The target was a tetratricopeptide repeat protein from Nitrospirota: MPNPRIEPLKKVLAIDPNDDVAWFGLGKAYMDDGNFEEAAKSLRQCVTVKPTYSAAYFALAQSLQKLNRLDECRTVCATGIDVSTKNGDAMVTKNLETLKLALGS

The starting binder was a nanobody (VHH), numbered sequentially along its chain: QVQLQESGGGLVQAGGSLRLSCAASGTINDNYEMGWYRQAPGKERELVAGIFSRGYIFYADSVKSRFTISRDNAKNTVYLQMNSLKPEDTAVYYCAADSMETVPNPYWGQGTQVTVSS

In silico complex, binder last:
Amino acid sequence: MPNPRIEPLKKVLAIDPNDDVAWFGLGKAYMDDGNFEEAAKSLRQCVTVKPTYSAAYFALAQSLQKLNRLDECRTVCATGIDVSTKNGDAMVTKNLETLKLALGS
Amino acid sequence: QVQLQESGGGLVQAGGSLRLSCAASGTINDNYEMGWYRQAPGKERELVAGIFSRGYIFYADSVKSRFTISRDNAKNTVYLQMNSLKPEDTAVYYCAADSMETVPNPYWGQGTQVTVSS
């Protein structure tokens, strides 16, 4: 069942490709559909337009983990921990640290 | 945590109007994207109207110019004004709030039935 937010969000982004919130929403919608490849692409756009978007690093790391792209996942976790710590987003920091530990090595 | 409660549904003749309300138990502010969805029997749930980031408002083509979504942050409420109703608008209407700050899925209301008789 396609997530009903995908097509509307694509229309928003066609109007304003610098809308970080819309990229985040599109990534979440793709994750909901189990389309982690498109989720990762969308979430990477989110952090490209807004490098301080704490929640997007966690969502991106989750998507990369699902794709078994573990080296990228570890890099995103490290960056996300730094960003979310500086932002005071303690929940995001904890979630990224938990994910990083689950990856091992 | 946000809890959403829809009201304002009912039976109306074609050409009539209804106003749906979505009351939230938490503060709804610019950190939430709000939307009205509908689901008719045997069909998938569709977004009919949404308030997105930076004030962009989306309407499905099937309801454009007939439906108006609005938000009153002071009343913690989102509205859907439905004019020129058609039998094909018959559905359960759901309100949803999606956080711009967390990954978990949107908060959903319980739904309110809208029935448009010919």
């Amino acid at each position: 069942m396609p997530n009903p937010r995908i097509e509307p969000l694509k229309k928003v982004l066609a109007i304003d490709p610098n809308d970080d919130v819309a990229w985040f929403g599109l990534g979440k919608a793709y994750m909901d559909d189990g389309n982690f490849e498109e989720a990762a692409k969308s979430l990477r756009q989110c952090v490209t337009v807004k490098p301080t978007y704490s929640a997007a690093y966690f969502a991106l790391a989750q998507s990369l983990q699902k794709l078994n792209r573990l080296d990228e996942c570890r890099t995103v976790c490290a960056t996300g921990i730094d960003v979310s710590t500086k932002n005071g987003d303690a929940m995001v920091t904890k979630n990224l640290e938990t994910l990083k530990l689950a990856l091992g090595s | 945590q946000v809890q959403l409660q829809e009201s304002g549904g009912g039976l109306v003749q074609a050409g009539g109007s209804l106003r749906l309300s979505c009351a939230a138990s938490g503060t709804i502010n610019d950190n939430y994207e709000m939307g009205w969805y509908r689901q008719a029997p045997g069909k998938e749930r569709e977004l009919v109207a949404g308030i997105f980031s930076r004030g962009y408002i989306f309407y499905a083509d099937s309801v454009k110019s007939r439906f108006t979504i609005s938000r009153d942050n002071a009343k913690n409420t989102v509205y859907l004004q439905m004019n020129s109703l058609k039998p094909e608008d018959t559905a359960v209407y759901y309100c949803a709030a999606d956080s711009m700050e967390t990954v978990p899925n949107p908060y959903w209301g319980q739904g309110t039935q809208v029935t448009v008789s010919s």

All structures and outcomes described here were computed predictions, and no affinity was measured.

In the first design, editing binder arginine 54 to lysine seemed neutral for predicted binding. This CDR2 residue kept its salt bridge to target Asp20 and its contact with target Asp19, so the lost bridge to target Asp16 was probably dispensable. The starting binder remained the parent.

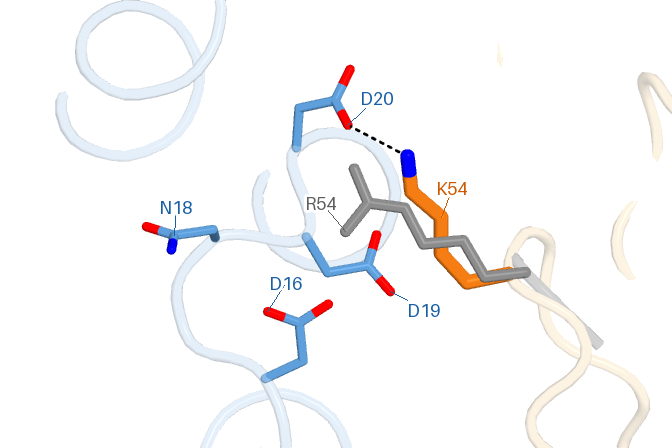
Arginine 54 to lysine (old side chain gray, new orange), with target Asp16, Asn18, Asp19 and Asp20 (blue). These views use one predicted model apiece and draw its polar contacts as dashes; the text counts only contacts that most of the models share.

After serine 53 to threonine and valine 103 to isoleucine, the binder was predicted to lose affinity relative to the parent. In CDR2, Thr53 lacked the hydrogen bond to target Asp19, while in CDR3, Ile103 reached target Phe58 as well as Ala59. Neither edit was isolated.

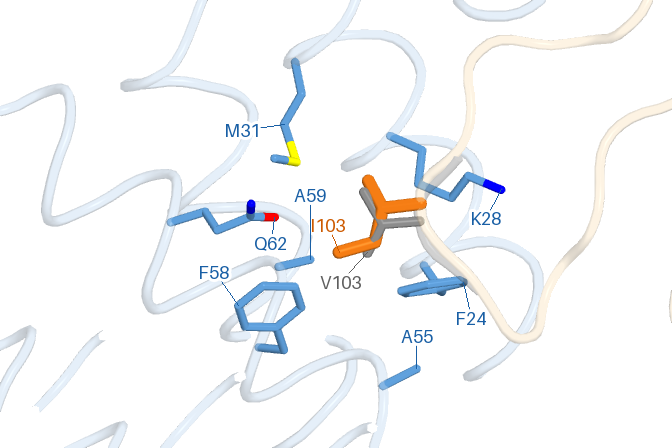
Valine 103 to isoleucine, with target Phe24, Lys28, Met31, Ala55, Phe58, Ala59 and Gln62.

Arginine 54 to asparagine with methionine 100 to phenylalanine appeared to impair predicted binding severely. The complex could not be modelled reliably. Removing the charge that paired with target Asp16 and Asp20, or placing a rigid ring against target Val21, may have been responsible.

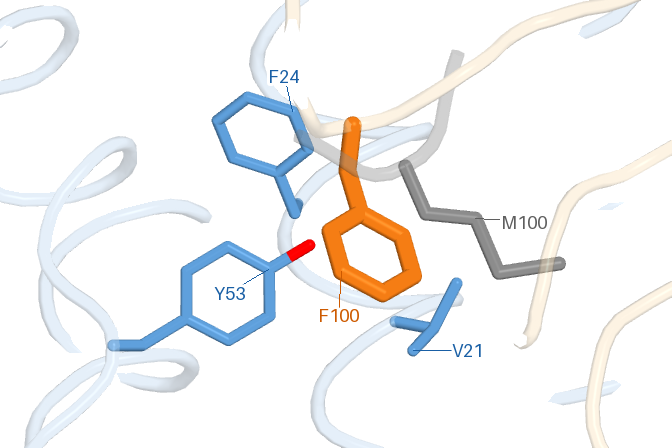
Methionine 100 to phenylalanine, with target Val21, Phe24 and Tyr53.

Threonine 102 to serine with proline 104 to leucine seemed to help predicted binding, and this design became the parent. Within CDR3, Ser102 kept a backbone hydrogen bond to target Lys28 and Leu104 added one, suggesting a better-seated loop. Binder Val103 also reached target Phe58, and binder Arg54 formed a salt bridge with target Asp19.

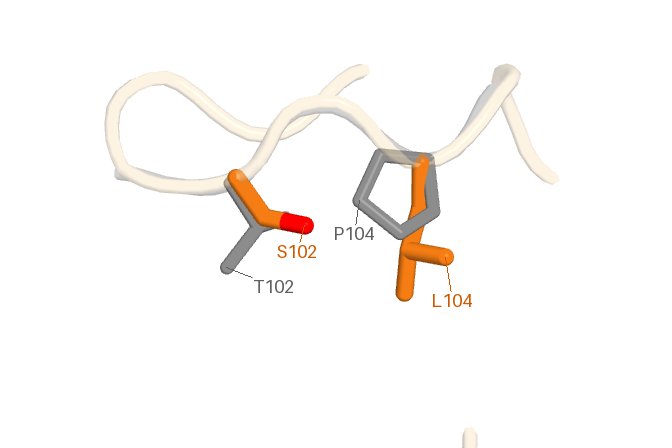
Threonine 102 to serine and proline 104 to leucine, with no target residue near enough to draw.

After serine 53 to arginine and leucine 104 to phenylalanine, predicted affinity fell far below the parent's. Phe104 preserved the backbone bond to target Lys28, but position 53 lost its bond to target Asp19, and binder Glu44 left target Met1. Arginine may have been too bulky beside target Val21.

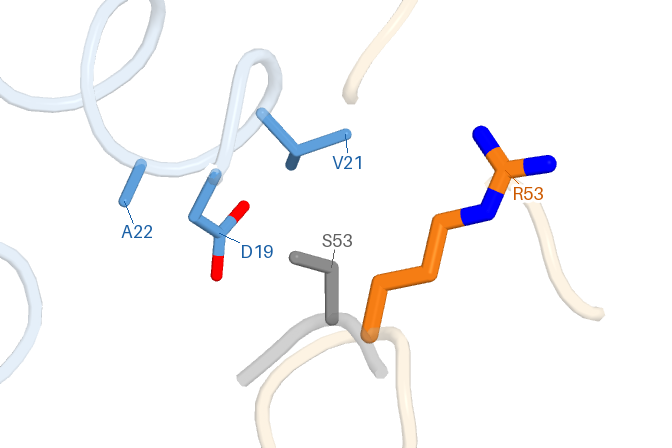
Serine 53 to arginine, with target Asp19, Val21 and Ala22.

Phenylalanine 52 to leucine with aspartate 98 to lysine appeared to weaken modelled binding greatly, leaving no dependable pose. In the parent, Phe52 lay against target Leu9 and Val12, and Asp98 paired with target Arg5 and Lys28. Charge reversal there plausibly caused repulsion, although losing the ring could also have contributed.

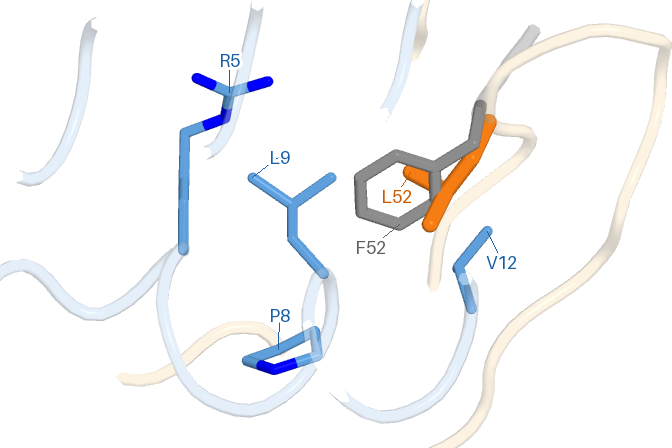
Phenylalanine 52 to leucine, with target Arg5, Pro8, Leu9 and Val12.

Serine 99 to aspartate with leucine 104 to proline seemed to hurt predicted binding. Both positions kept their backbone bonds to target Lys28. Binder Asp98 lost its packing against target Arg5, while binder Asn105 gained a hydrogen bond to target Asp32, so the contacts offered no clear explanation.

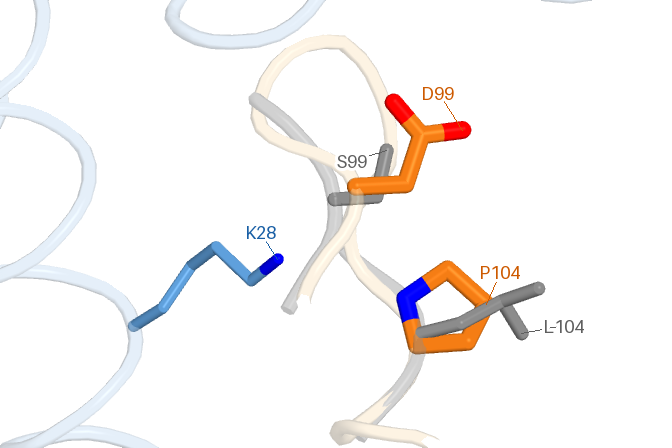
Serine 99 to aspartate and leucine 104 to proline, with target Lys28.

After leucine 104 to serine and asparagine 105 to aspartate, predicted affinity was roughly level with the parent's. Ser104 retained the backbone bond to target Lys28, which evidently did not require leucine. Asp105 sat near the like-charged target Asp32 without an apparent net cost. Neither edit was carried forward.

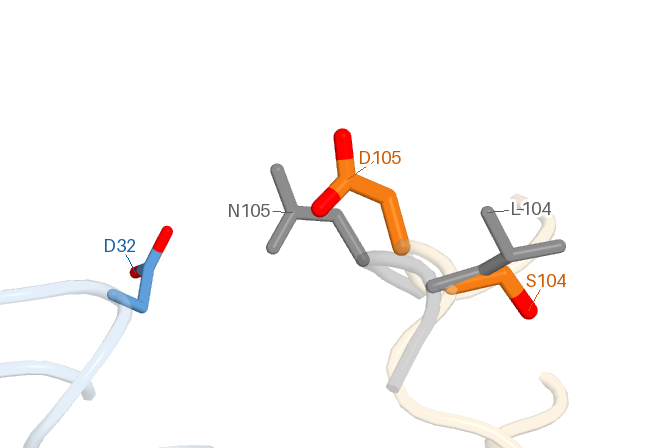
Leucine 104 to serine and asparagine 105 to aspartate, with target Asp32.

Phenylalanine 52 to aspartate with serine 99 to threonine appeared to impair computed binding sharply, and the binder could not be placed with confidence. A carboxylate would be poorly suited to the nonpolar target Leu9 and Val12, though threonine might also have disturbed the backbone bond to target Lys28.

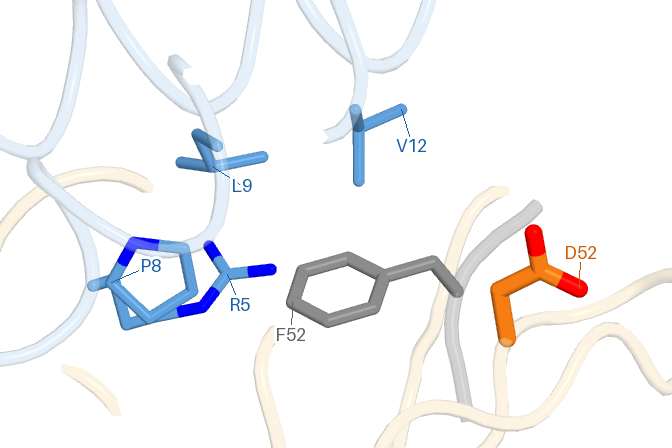
Phenylalanine 52 to aspartate, laid onto the parent's pose, with target Arg5, Pro8, Leu9 and Val12.

Tyrosine 56 to asparagine with serine 99 to arginine seemed to hurt predicted binding badly. Asn56 could not reproduce the ring's packing against target Val12 and Ile15, and Arg99 lost the backbone bond to target Lys28. Among other shifts, binder Met100 lost its backbone bond to target Tyr53 and binder Glu101 approached the like-charged target Asp20, suggesting that CDR3 had moved.

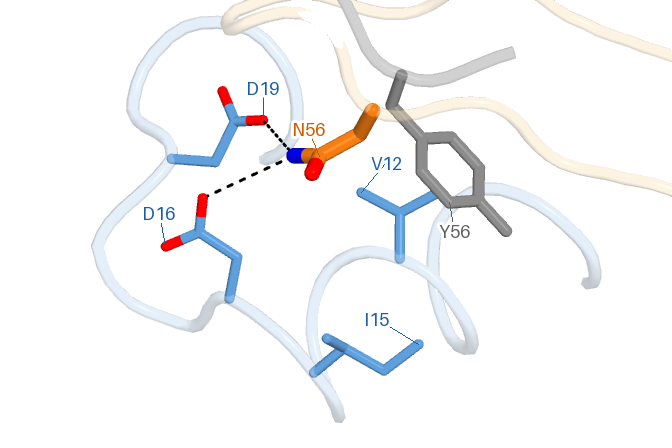
Tyrosine 56 to asparagine, with target Val12, Ile15, Asp16 and Asp19.

After phenylalanine 52 to methionine and leucine 104 to tryptophan, the binder showed a loss in predicted affinity. Met52 touched target Leu9 but no longer Val12, whereas Trp104 kept the backbone bond to target Lys28. Poorer coverage of the nonpolar patch was a plausible cause.

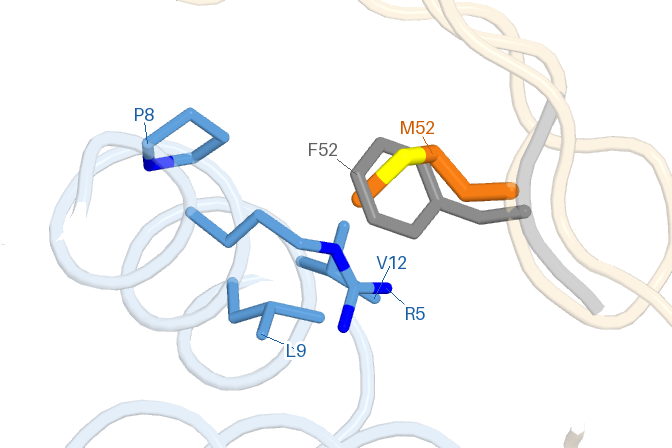
Phenylalanine 52 to methionine, with target Arg5, Pro8, Leu9 and Val12.

Phenylalanine 52 to methionine with tyrosine 56 to serine appeared to impair predicted binding. Met52 again missed target Val12, and Ser56 gave up target Val12 and Ile15. This face of the target helix seemed to prefer broad aromatic side chains.

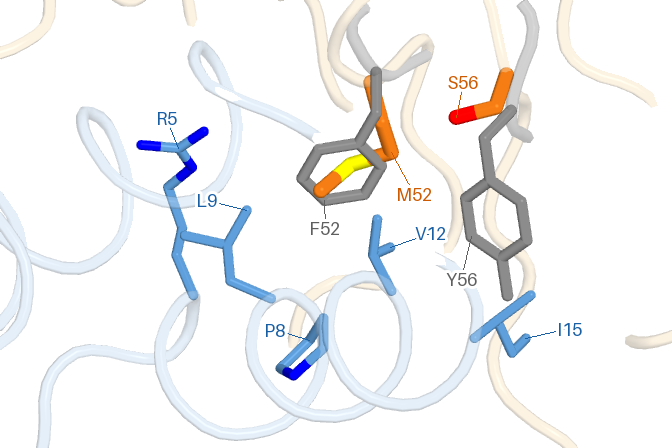
Phenylalanine 52 to methionine and tyrosine 56 to serine, with target Arg5, Pro8, Leu9, Val12 and Ile15.

Serine 99 to tryptophan, made alone, seemed very harmful to predicted binding. The backbone bond to target Lys28 gave way to a glancing contact, as it had with arginine. Large side chains here probably kept the backbone from approaching the lysine.

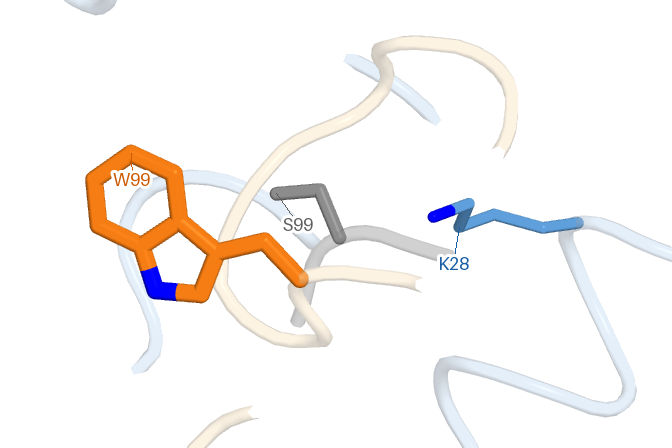
Serine 99 to tryptophan, with target Lys28.

After serine 53 to proline and leucine 104 to valine, predicted affinity about matched that of the parent, which was retained. Pro53 stayed against target Val21 without bonding to target Asp19, Val104 kept its backbone bond, and binder Met100 gained target Phe24. The serine's hydrogen bond was apparently either dispensable or compensated.

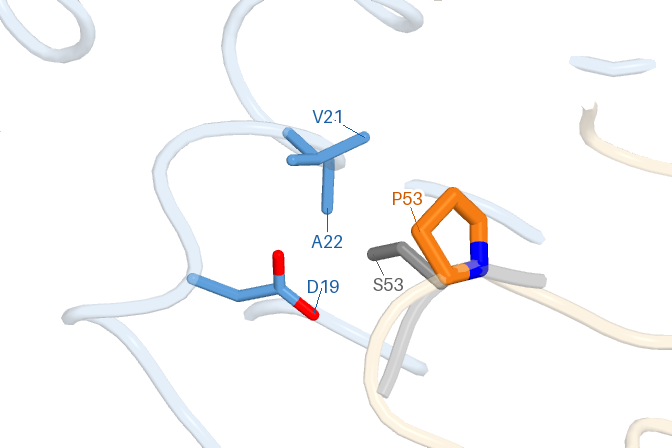
Serine 53 to proline, with target Asp19, Val21 and Ala22.

Phenylalanine 52 to aspartate with glutamate 101 to valine appeared to impair modelled binding severely. Asp52 withdrew from target Leu9 and Val12, and neighbouring binder Ser53 lost target Asp19 and Val21. Position 101 only grazed the target before and after, making the aspartate the likelier cause.

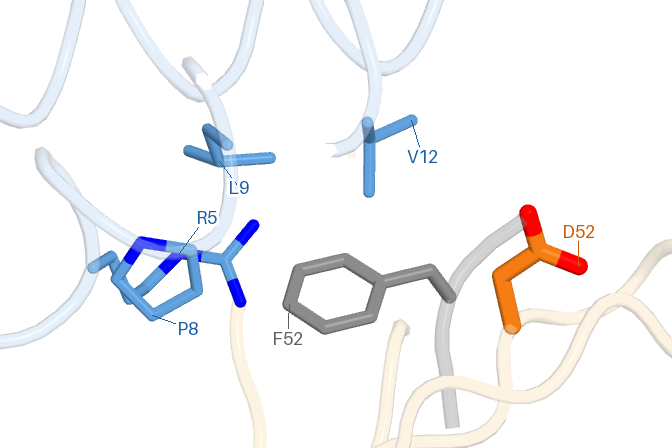
Phenylalanine 52 to aspartate, with target Arg5, Pro8, Leu9 and Val12.

Serine 53 to glycine seemed to help predicted binding greatly and was carried forward. Glycine gave up the hydrogen bond to target Asp19 and made little contact itself. However, binder Phe52 reached target Arg5, while binder Arg54 settled against target Val21 and exchanged its salt bridge with target Asp19 for a backbone bond. A smaller, more flexible residue probably let its neighbours fit more closely.

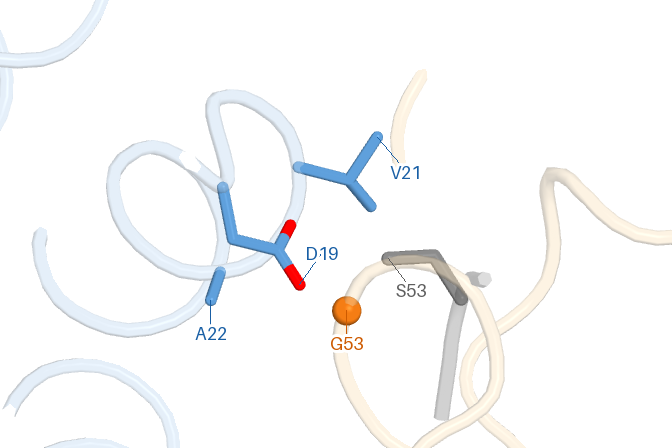
Serine 53 to glycine, with target Asp19, Val21 and Ala22.

After tyrosine 32 to serine and asparagine 105 to aspartate, the binder gained predicted affinity and became the parent. Neither position held a persistent target contact before or after, so the effect was presumably indirect. Binder Asn31 in CDR1 reached target Val21, and binder Tyr56 left target Ile15 to hydrogen-bond with target Asp16. Framework Tyr37 and Leu47 lost target Pro4 and Pro8, respectively.

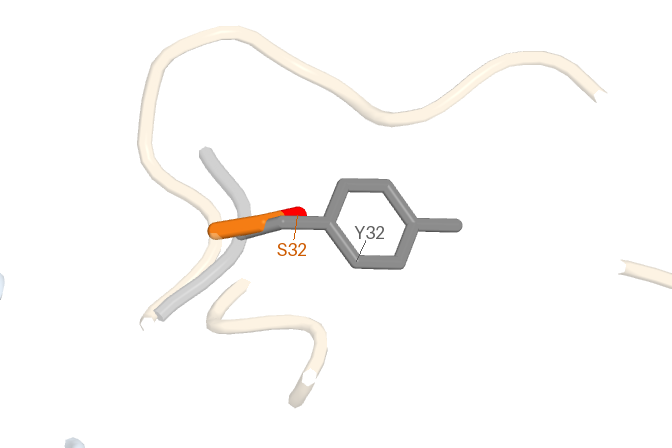
Tyrosine 32 to serine, with no target residue near enough to draw.

Asparagine 31 to phenylalanine with glycine 53 to serine appeared to impair predicted binding greatly. Phe31 lost target Val21. Ser53 regained its bond to target Asp19, and binder Arg54 recovered salt bridges, but the neighbouring contacts gained with glycine disappeared. This fitted a preference for glycine, although Phe31 may have shared responsibility.

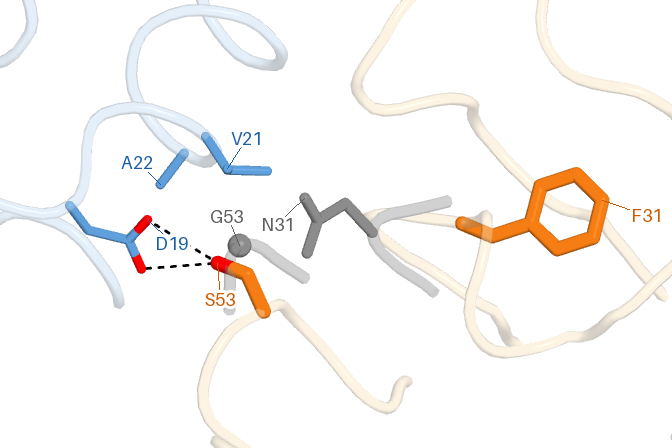
Glycine 53 to serine and asparagine 31 to phenylalanine, with target Asp19, Val21 and Ala22.

The best design combined tyrosine 32 to serine, serine 53 to glycine, threonine 102 to serine, proline 104 to leucine and asparagine 105 to aspartate. It had a confidently modelled interface and was predicted to bind far better than the starting nanobody.

Its sequence was: QVQLQESGGGLVQAGGSLRLSCAASGTINDNSEMGWYRQAPGKERELVAGIFGRGYIFYADSVKSRFTISRDNAKNTVYLQMNSLKPEDTAVYYCAADSMESVLDPYWGQGTQVTVSS

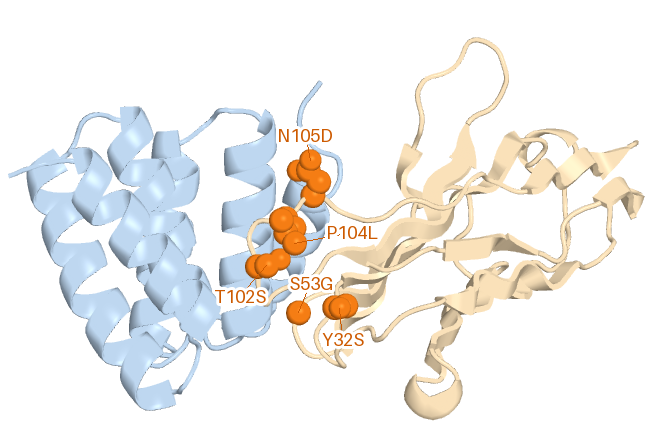
The final complex, with the target pale blue, the binder pale orange and side chains differing from the start as orange spheres.

Overall, the predictions favored aromatic binder residues at 52, 56 and 58 over the target's Pro8, Leu9 and Val12, with glycine at binder position 53. They also favored complementary charges: arginine or lysine at binder position 54 for target Asp20, binder Glu33 and Asp98 for target Arg5, and that same Asp98 for target Lys28. In CDR3, nonpolar Met100 covered target Val21, Phe24 and Gly25, and Val103 covered target Phe58 and Ala59. Binder positions 99, 102 and 104 held target Lys28 through backbone bonds, with serine preferred at 99, whereas the bond at 104 survived varied side chains.

The predictions most clearly disfavored bulk at binder position 99. On the evidence of paired edits only, they also disfavored removing the rings at 52 or 56, placing threonine or arginine at 53, neutralizing 54 and reversing the charge at 98.